# Designing a nanobody against a DUF2795 domain-containing protein

The target is a DUF2795 domain-containing protein from the Terrabacteria group.

Target sequence: MAGTDASRPDPPTRGPTVAINPIELQKHLSGLDYPASKDAIVKKAEESGADSDTLDALQGIADKEYDAPTAINAAVSDAS

Starting nanobody, numbered sequentially along the chain: QVQLQESGGGLVQAGGSLRLSCAASRSIFGDYMMNWYRQPPGMQRELVATIFSDGDTDYADSVKGRFTISRDRARNTVYLQMNSLKPEDTGVYYCNALIFESGSFYADDYWGQGTQVTVSS

The predicted pose of the binder on its target:
């Protein structure tokens, strides 16, 4: 059986702007020191066991320093 | 929209305890985080503790085992219990709320005015 092309459509393009819940994303970044670089953010998420969808989302953010948790969530949304 | 008021700061001897309170002007629903930050003298503000809307908590390594964040939903209040205080815990403590819009990673970001904590040796 085809697991990737079952007759179900892709998720609505207008609804989800993110692959994960913003609270779940922030939980993976718990304990992060700010300001934080993109590399530090991705490393923290890896260490906390974030799944591939979360890591892919974080790896897509702009390569800069982030000064607060809300800046990271906005960056993930913008990269989507 | 949401106003946050800290209280409970003061002067305390090393080894002592303080409980900080952060009262919100209204109930907060949905996806949100409540954070405590501190700013030591002459240093940048640092995140100390977080309570998530589902009740999970997290702490900076420097305060683990000594500080506890908790929530009283009936009083719209978040607490920071600080035990075994050290002089390096001295600073202005700020309450912060991140309230996420439904279906979005964008959050409204609210801050209190801060309360001074001074730990003497």
């Amino acid at each position: 059986m085809a697991g990737t092309d079952a007759s179900r459509p892709d998720p609505p393009t207008r609804g989800p702007t993110v692959a994960i819940n913003p609270i779940e994303l922030q939980k993976h970044l718990s304990g992060l020191d700010y300001p934080a670089s993109k590399d530090a953010i991705v490393k923290k998420a890896e260490e906390s066991g974030a799944d591939s969808d979360t890591l892919d989302a974080l790896q897509g953010i702009a390569d800069k320093e982030y000064d607060a948790p809300t800046a990271i969530n906005a960056a993930v949304s913008d990269a989507s | 929209q949401v106003q946050l008021q800290e209280s409970g700061g003061g002067l305390v001897q090393a080894g002592g305890s303080l409980r900080l309170s952060c009262a919100a002007s209204r109930s907060i629903f949905g996806d949100y985080m409540m954070n405590w930050y501190r700013q030591p003298p002459g240093m940048q503000r640092e995140l100390v503790a977080t309570i998530f809307s589902d009740g999970d908590t997290d702490y900076a390594d420097s305060v683990k085992g000594r500080f506890t964040i908790s929530r009283d939903r009936a009083r719209n209040t978040v607490y920071l219990q600080m035990n075994s205080l050290k002089p390096e815990d001295t600073g202005v403590y700020y309450c912060n709320a991140l309230i996420f819009e439904s279906g979005s990673f964008y959050a409204d970001d609210y801050w209190g005015q801060g309360t001074q904590v001074t730990v003497s040796s």

All structures and binding changes here are computed predictions, not experimental observations.

## D58R

Binder D58, in CDR2, rests against target S30 and hydrogen-bonds to it and to the backbone of G31. With arginine, the modelled interface improves, and this becomes the best design so far. R58 still lies against S30 but makes neither hydrogen bond, so the contacts do not explain the gain.

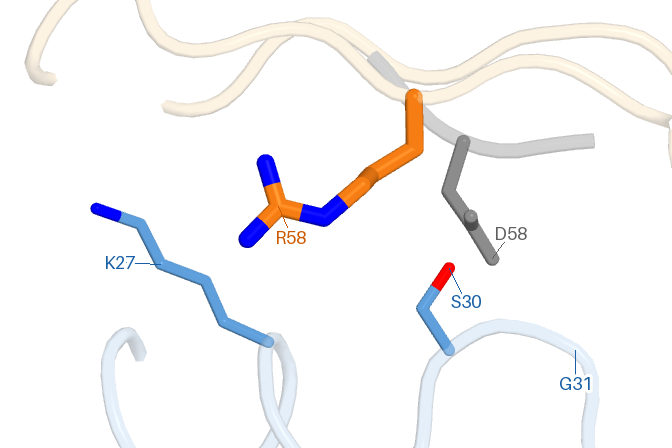
D58R beside target K27, S30 and G31, with the old side chain gray, the new one orange and the target's residues blue. Each close-up shows one of several predicted models, with close polar atoms joined by dashes; the text goes by what most predictions agree on, which may be fewer bonds.

## F100V

In CDR3, binder F100 packs against target P22, I23 and N73. The valine design scores below the best so far and is dropped. It has no reliable modelled pose, but valine is plausibly too short to cover the nonpolar P22 and I23 as the ring does.

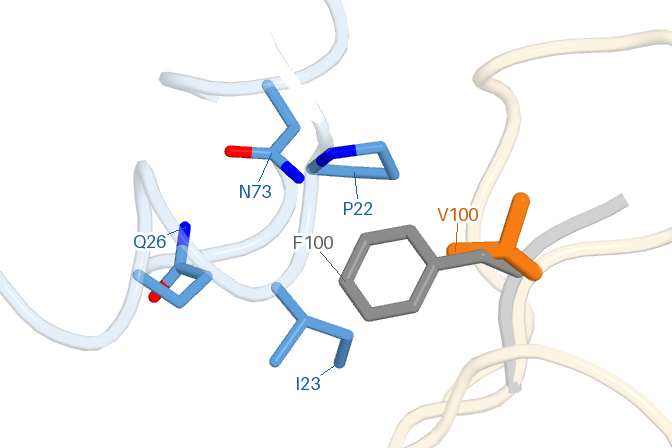
F100V laid onto the earlier design's pose, with target P22, I23, Q26 and N73.

## F105L

Another CDR3 phenylalanine, F105, sits among target V18, I20, P22, L25, N73, V76 and S77. Leucine is predicted to strengthen binding greatly and is carried forward. L105 gives up V18 and L25, keeps the rest, and adds a backbone hydrogen bond to N73, while binder D31 loses one to target N21. The smaller side chain may let the loop settle against the helix carrying N73.

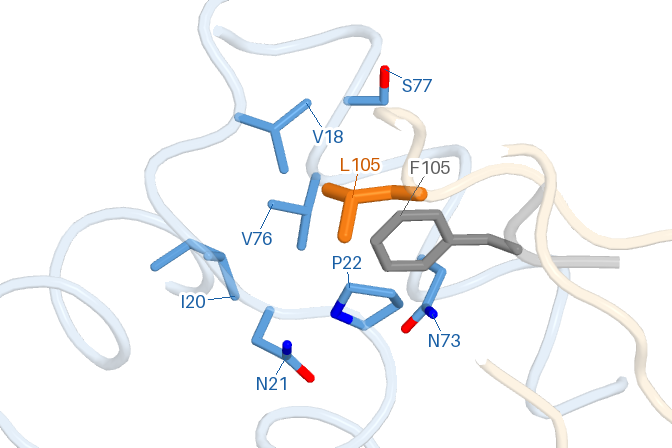
F105L among target V18, I20, N21, P22, N73, V76 and S77.

## M33Y

Binder M33, in CDR1, leans on target Q26. When tyrosine replaces it, the modelled interface deteriorates, so methionine stays. Y33 keeps that contact and even hydrogen-bonds to Q26, but the backbone bond from binder L105 to target N73 disappears. A rigid ring may shift the binder enough to cost more than the new bond supplies.

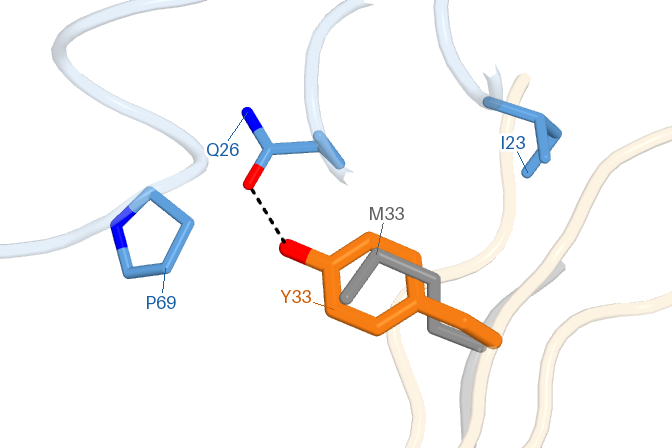
M33Y with target I23, Q26 and P69.

## Y106K

Y106, in the binder's CDR3, covers target A74 and S77 and hydrogen-bonds to D78. The lysine design scores about level with the best so far and is not adopted. K106 keeps A74, loses S77 and forms a salt bridge with D78. The charge pairing probably just offsets the lost packing.

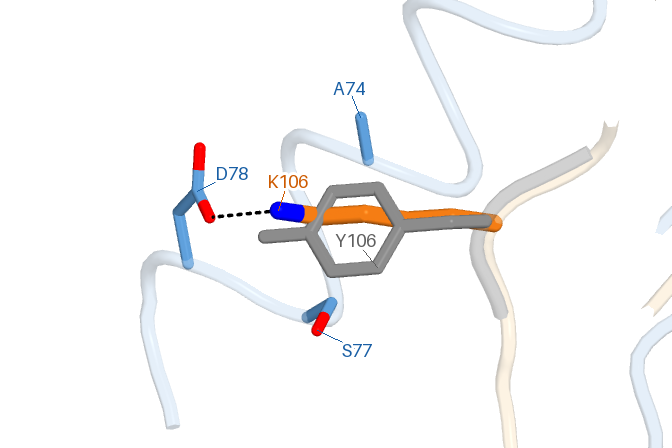
Y106K beside target A74, S77 and D78.

## D109T

Binder D109, also in CDR3, has no lasting contact with the target. Threonine leaves predicted binding essentially unchanged, and aspartate is retained. T109 only grazes target T70, probably too lightly to matter.

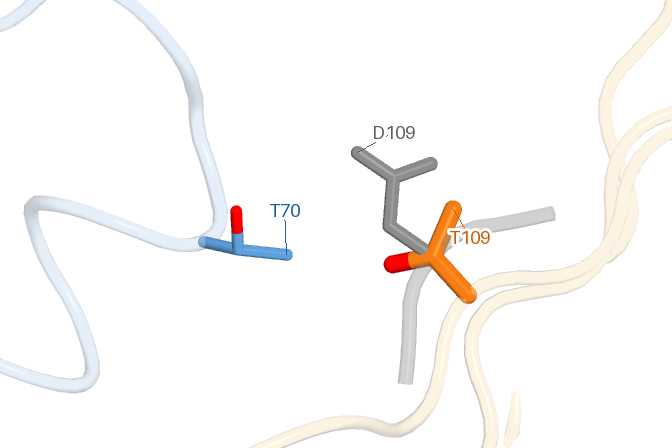
D109T near target T70.

## D31T

In the best design so far, the CDR1 residue D31 packs against target P22 and I23. Threonine is predicted to weaken binding and is set aside. T31 touches only I23, and binder L105 loses its backbone bond to target N73. Aspartate may help position the binder here, since an acidic side chain can interact favorably with the beginning of a helix.

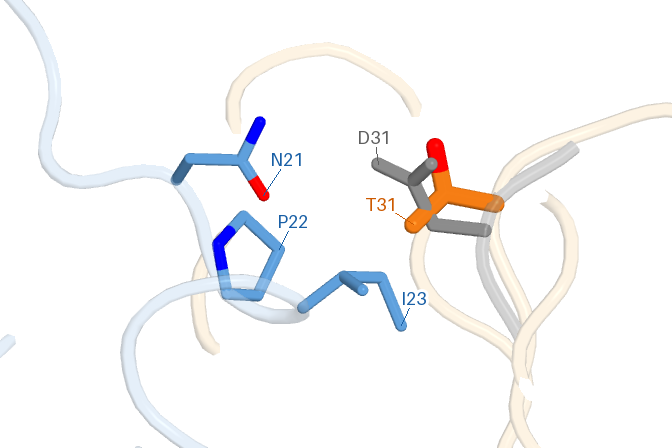
D31T with target N21, P22 and I23.

## S104L

Binder S104, in CDR3, just brushes target P22. The leucine design scores below the best so far, so serine remains. L104 makes no better contact with P22, and binder Y106 comes away from target S77. The extra nonpolar bulk seems to disturb the loop without finding a surface to bury itself against.

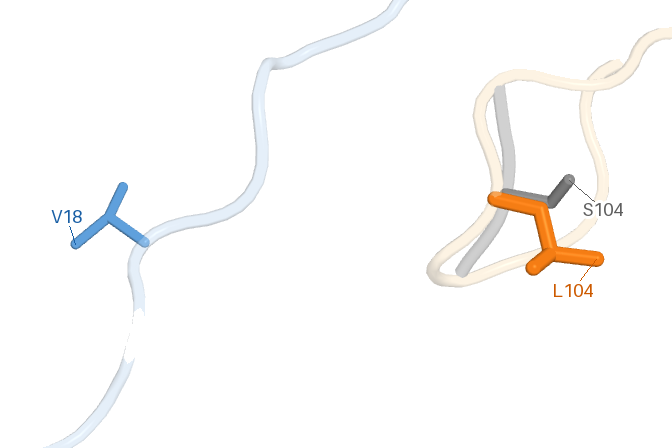
S104L with target V18.

## M33F

This design puts phenylalanine in place of binder M33, the contact for target Q26. The modelled interface deteriorates sharply, and the substitution is discarded. F33 still packs on Q26, so the contacts alone do not account for the drop. Both rings may fit less well than flexible methionine, with phenylalanine also lacking tyrosine's compensating hydrogen bond.

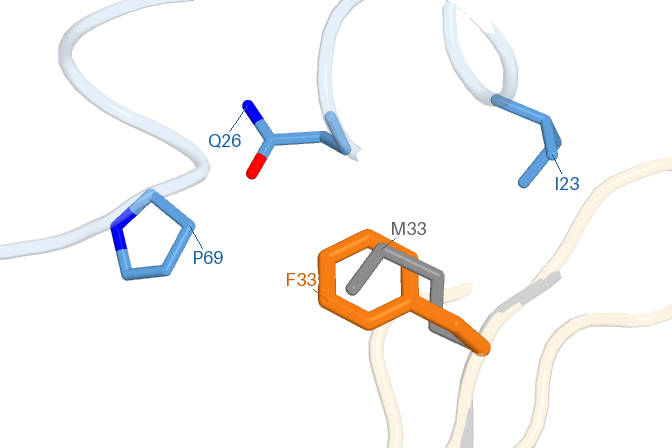
M33F with target I23, Q26 and P69.

## F52L

Binder F52, in CDR2, lies across target I23, Q26 and K27 on one face of a helix. Leucine is predicted to weaken binding greatly and is not kept. No trustworthy pose emerges, so the new contacts are unknown. A flat ring may cover this surface in a way that a branched aliphatic side chain cannot.

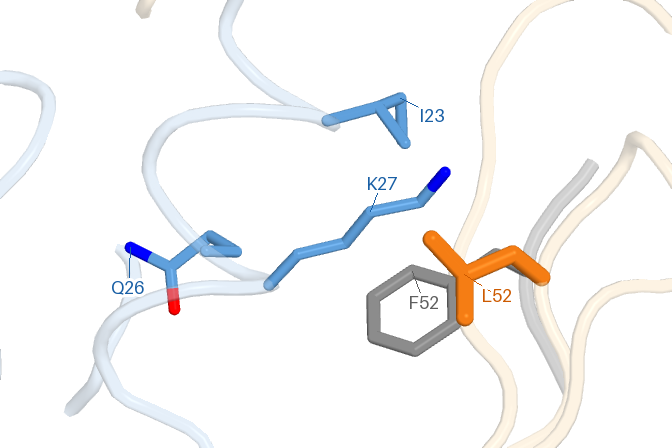
F52L with target I23, Q26 and K27.

## F52Y

Tyrosine adds a hydroxyl to binder F52, the ring lying on target I23, Q26 and K27. This design scores above the best so far and takes its place. Y52 packs against I23 and K27, loses Q26, and shows no new hydrogen bond. The contacts leave the gain unexplained, though a polar tip may suit the surroundings of a charged lysine.

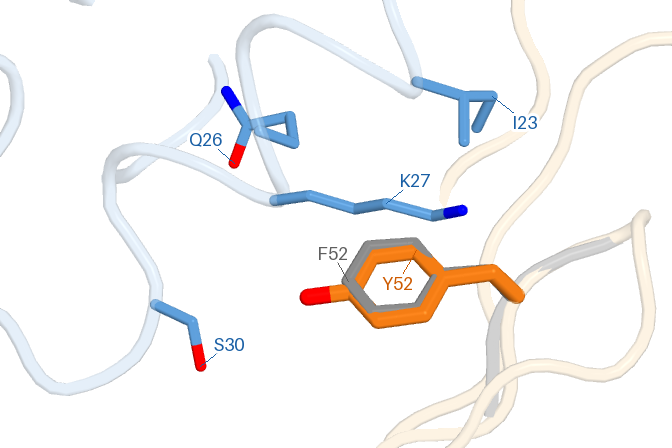
F52Y with target I23, Q26, K27 and S30.

## Y52R

Arginine now replaces binder Y52, which rests on target I23 and K27. The design scores far below the best so far, and tyrosine stays. Its pose is too uncertain to read contacts from. Losing the ring and bringing a positive charge near K27 are both plausible costs.

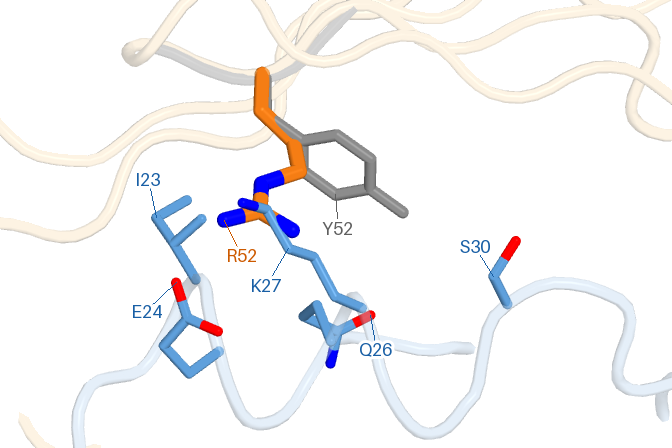
Y52R laid onto the earlier design's pose, with target I23, E24, Q26, K27 and S30.

## L105F

Binder L105 packs against target I20, P22, N73, V76 and S77, with its backbone bonded to N73. Restoring phenylalanine, now alongside Y52, makes the modelled interface deteriorate severely, so leucine is retained. F105 reaches N21 and L25 as well, and binder F100 gains contact with target N73. However, the backbone bond is gone and binder D31 leaves target P22. As in the earlier comparison, how the loop seats appears to matter more than how much the side chain touches.

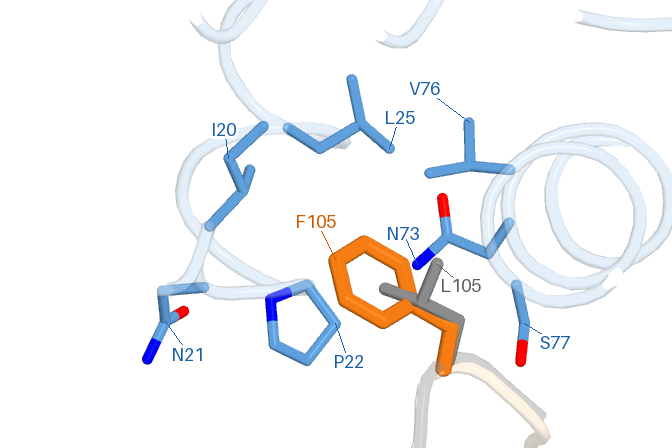
L105F with the old binder laid onto the new pose, showing target I20, N21, P22, L25, N73, V76 and S77.

## S102R

Binder S102, in CDR3, makes no consistent contact with the target. Predicted binding hardly moves with arginine, and the substitution is not carried forward. R102 finds no steady partner either, which probably explains why such a different side chain is tolerated.

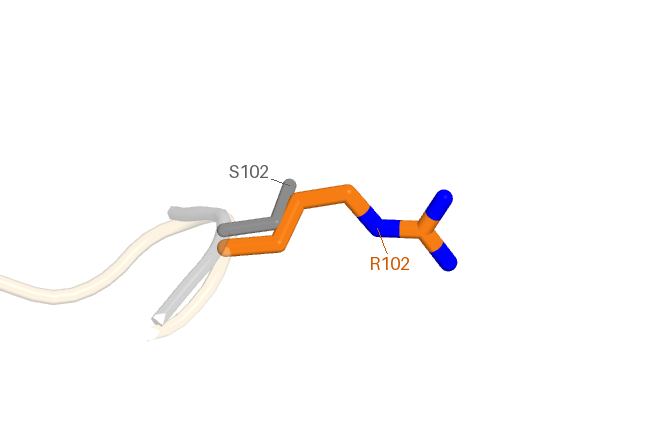
S102R, with no target residue close enough to be drawn.

## Y52W

Tryptophan enlarges the ring of binder Y52, which contacts target I23 and K27. It is predicted to weaken binding by a wide margin and is dropped. W52 keeps both contacts and adds S30. Binder R58 now packs on target K27 and hydrogen-bonds to its backbone, and binder L98 reaches target P69, but binder D31 loses target P22. These scattered changes suggest that the larger ring pushes the binder into a less favorable position.

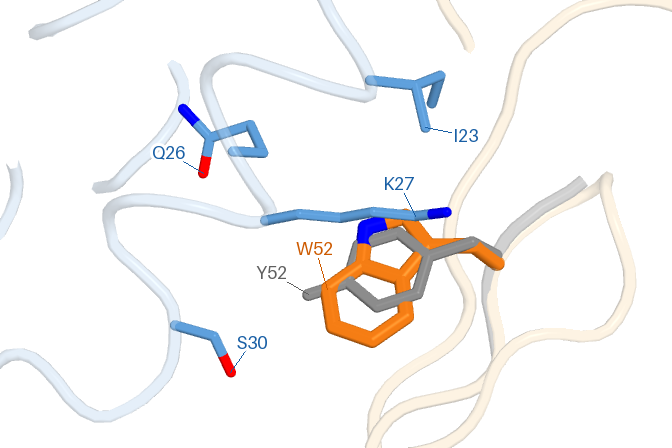
Y52W with target I23, Q26, K27 and S30.

## M33S

Serine shortens the side chain of binder M33, which packs against target Q26. The modelled interface deteriorates, and methionine is kept. S33 only skims target I23 and Q26, while binder F100 picks up contact with Q26. Serine probably leaves a gap, and together with the aromatic substitutions this suggests that the site needs both length and flexibility.

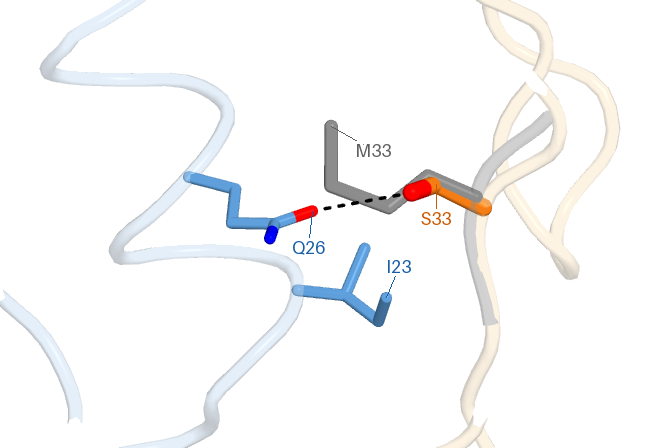
M33S with target I23 and Q26.

## The final design

The best design overall is D58R+F105L+F52Y. It scores far above the starting nanobody, and its predicted interface carries moderate confidence.

Final sequence: QVQLQESGGGLVQAGGSLRLSCAASRSIFGDYMMNWYRQPPGMQRELVATIYSDGDTRYADSVKGRFTISRDRARNTVYLQMNSLKPEDTGVYYCNALIFESGSLYADDYWGQGTQVTVSS

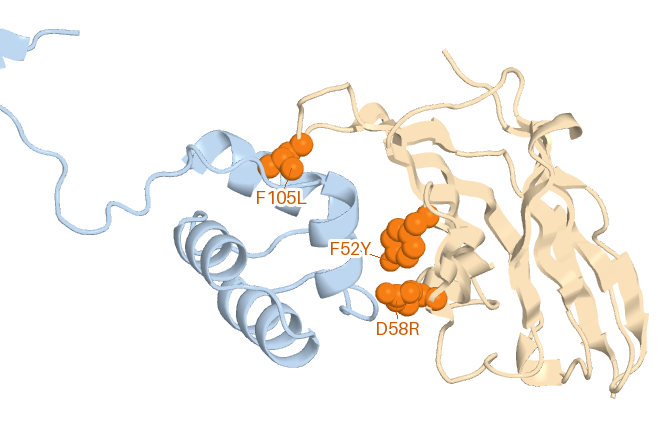
The whole final complex, with the target pale blue, the binder pale orange and the side chains that differ from the start as orange spheres.

## What this target wants from a binder

On the target helix bearing I23, Q26 and K27, the predictions favor a single aromatic ring at binder position 52. Tyrosine does best, then phenylalanine, while leucine, arginine and tryptophan fare far worse. Binder M33 suits target Q26 better than a ring or a short serine. Binder F100 and D31 cover target P22 and I23, and are preferred to valine and threonine respectively.

At the target patch formed by I20, P22, N73, V76 and S77, the predictions strongly favor leucine over phenylalanine at binder position 105, with a backbone hydrogen bond to N73. Next door, position 106 can meet target D78 with either tyrosine or lysine. Arginine is favored over aspartate at binder position 58, beside target S30. Binder D54 and D56 form salt bridges with target K27 and binder L98 packs on target T70, though no design tests their importance.

The substitutions at binder positions 102 and 109 make little predicted difference. The predictions argue against leucine at 104, and against adding bulk simply to reach more of the target, since several designs gain contacts and still score lower.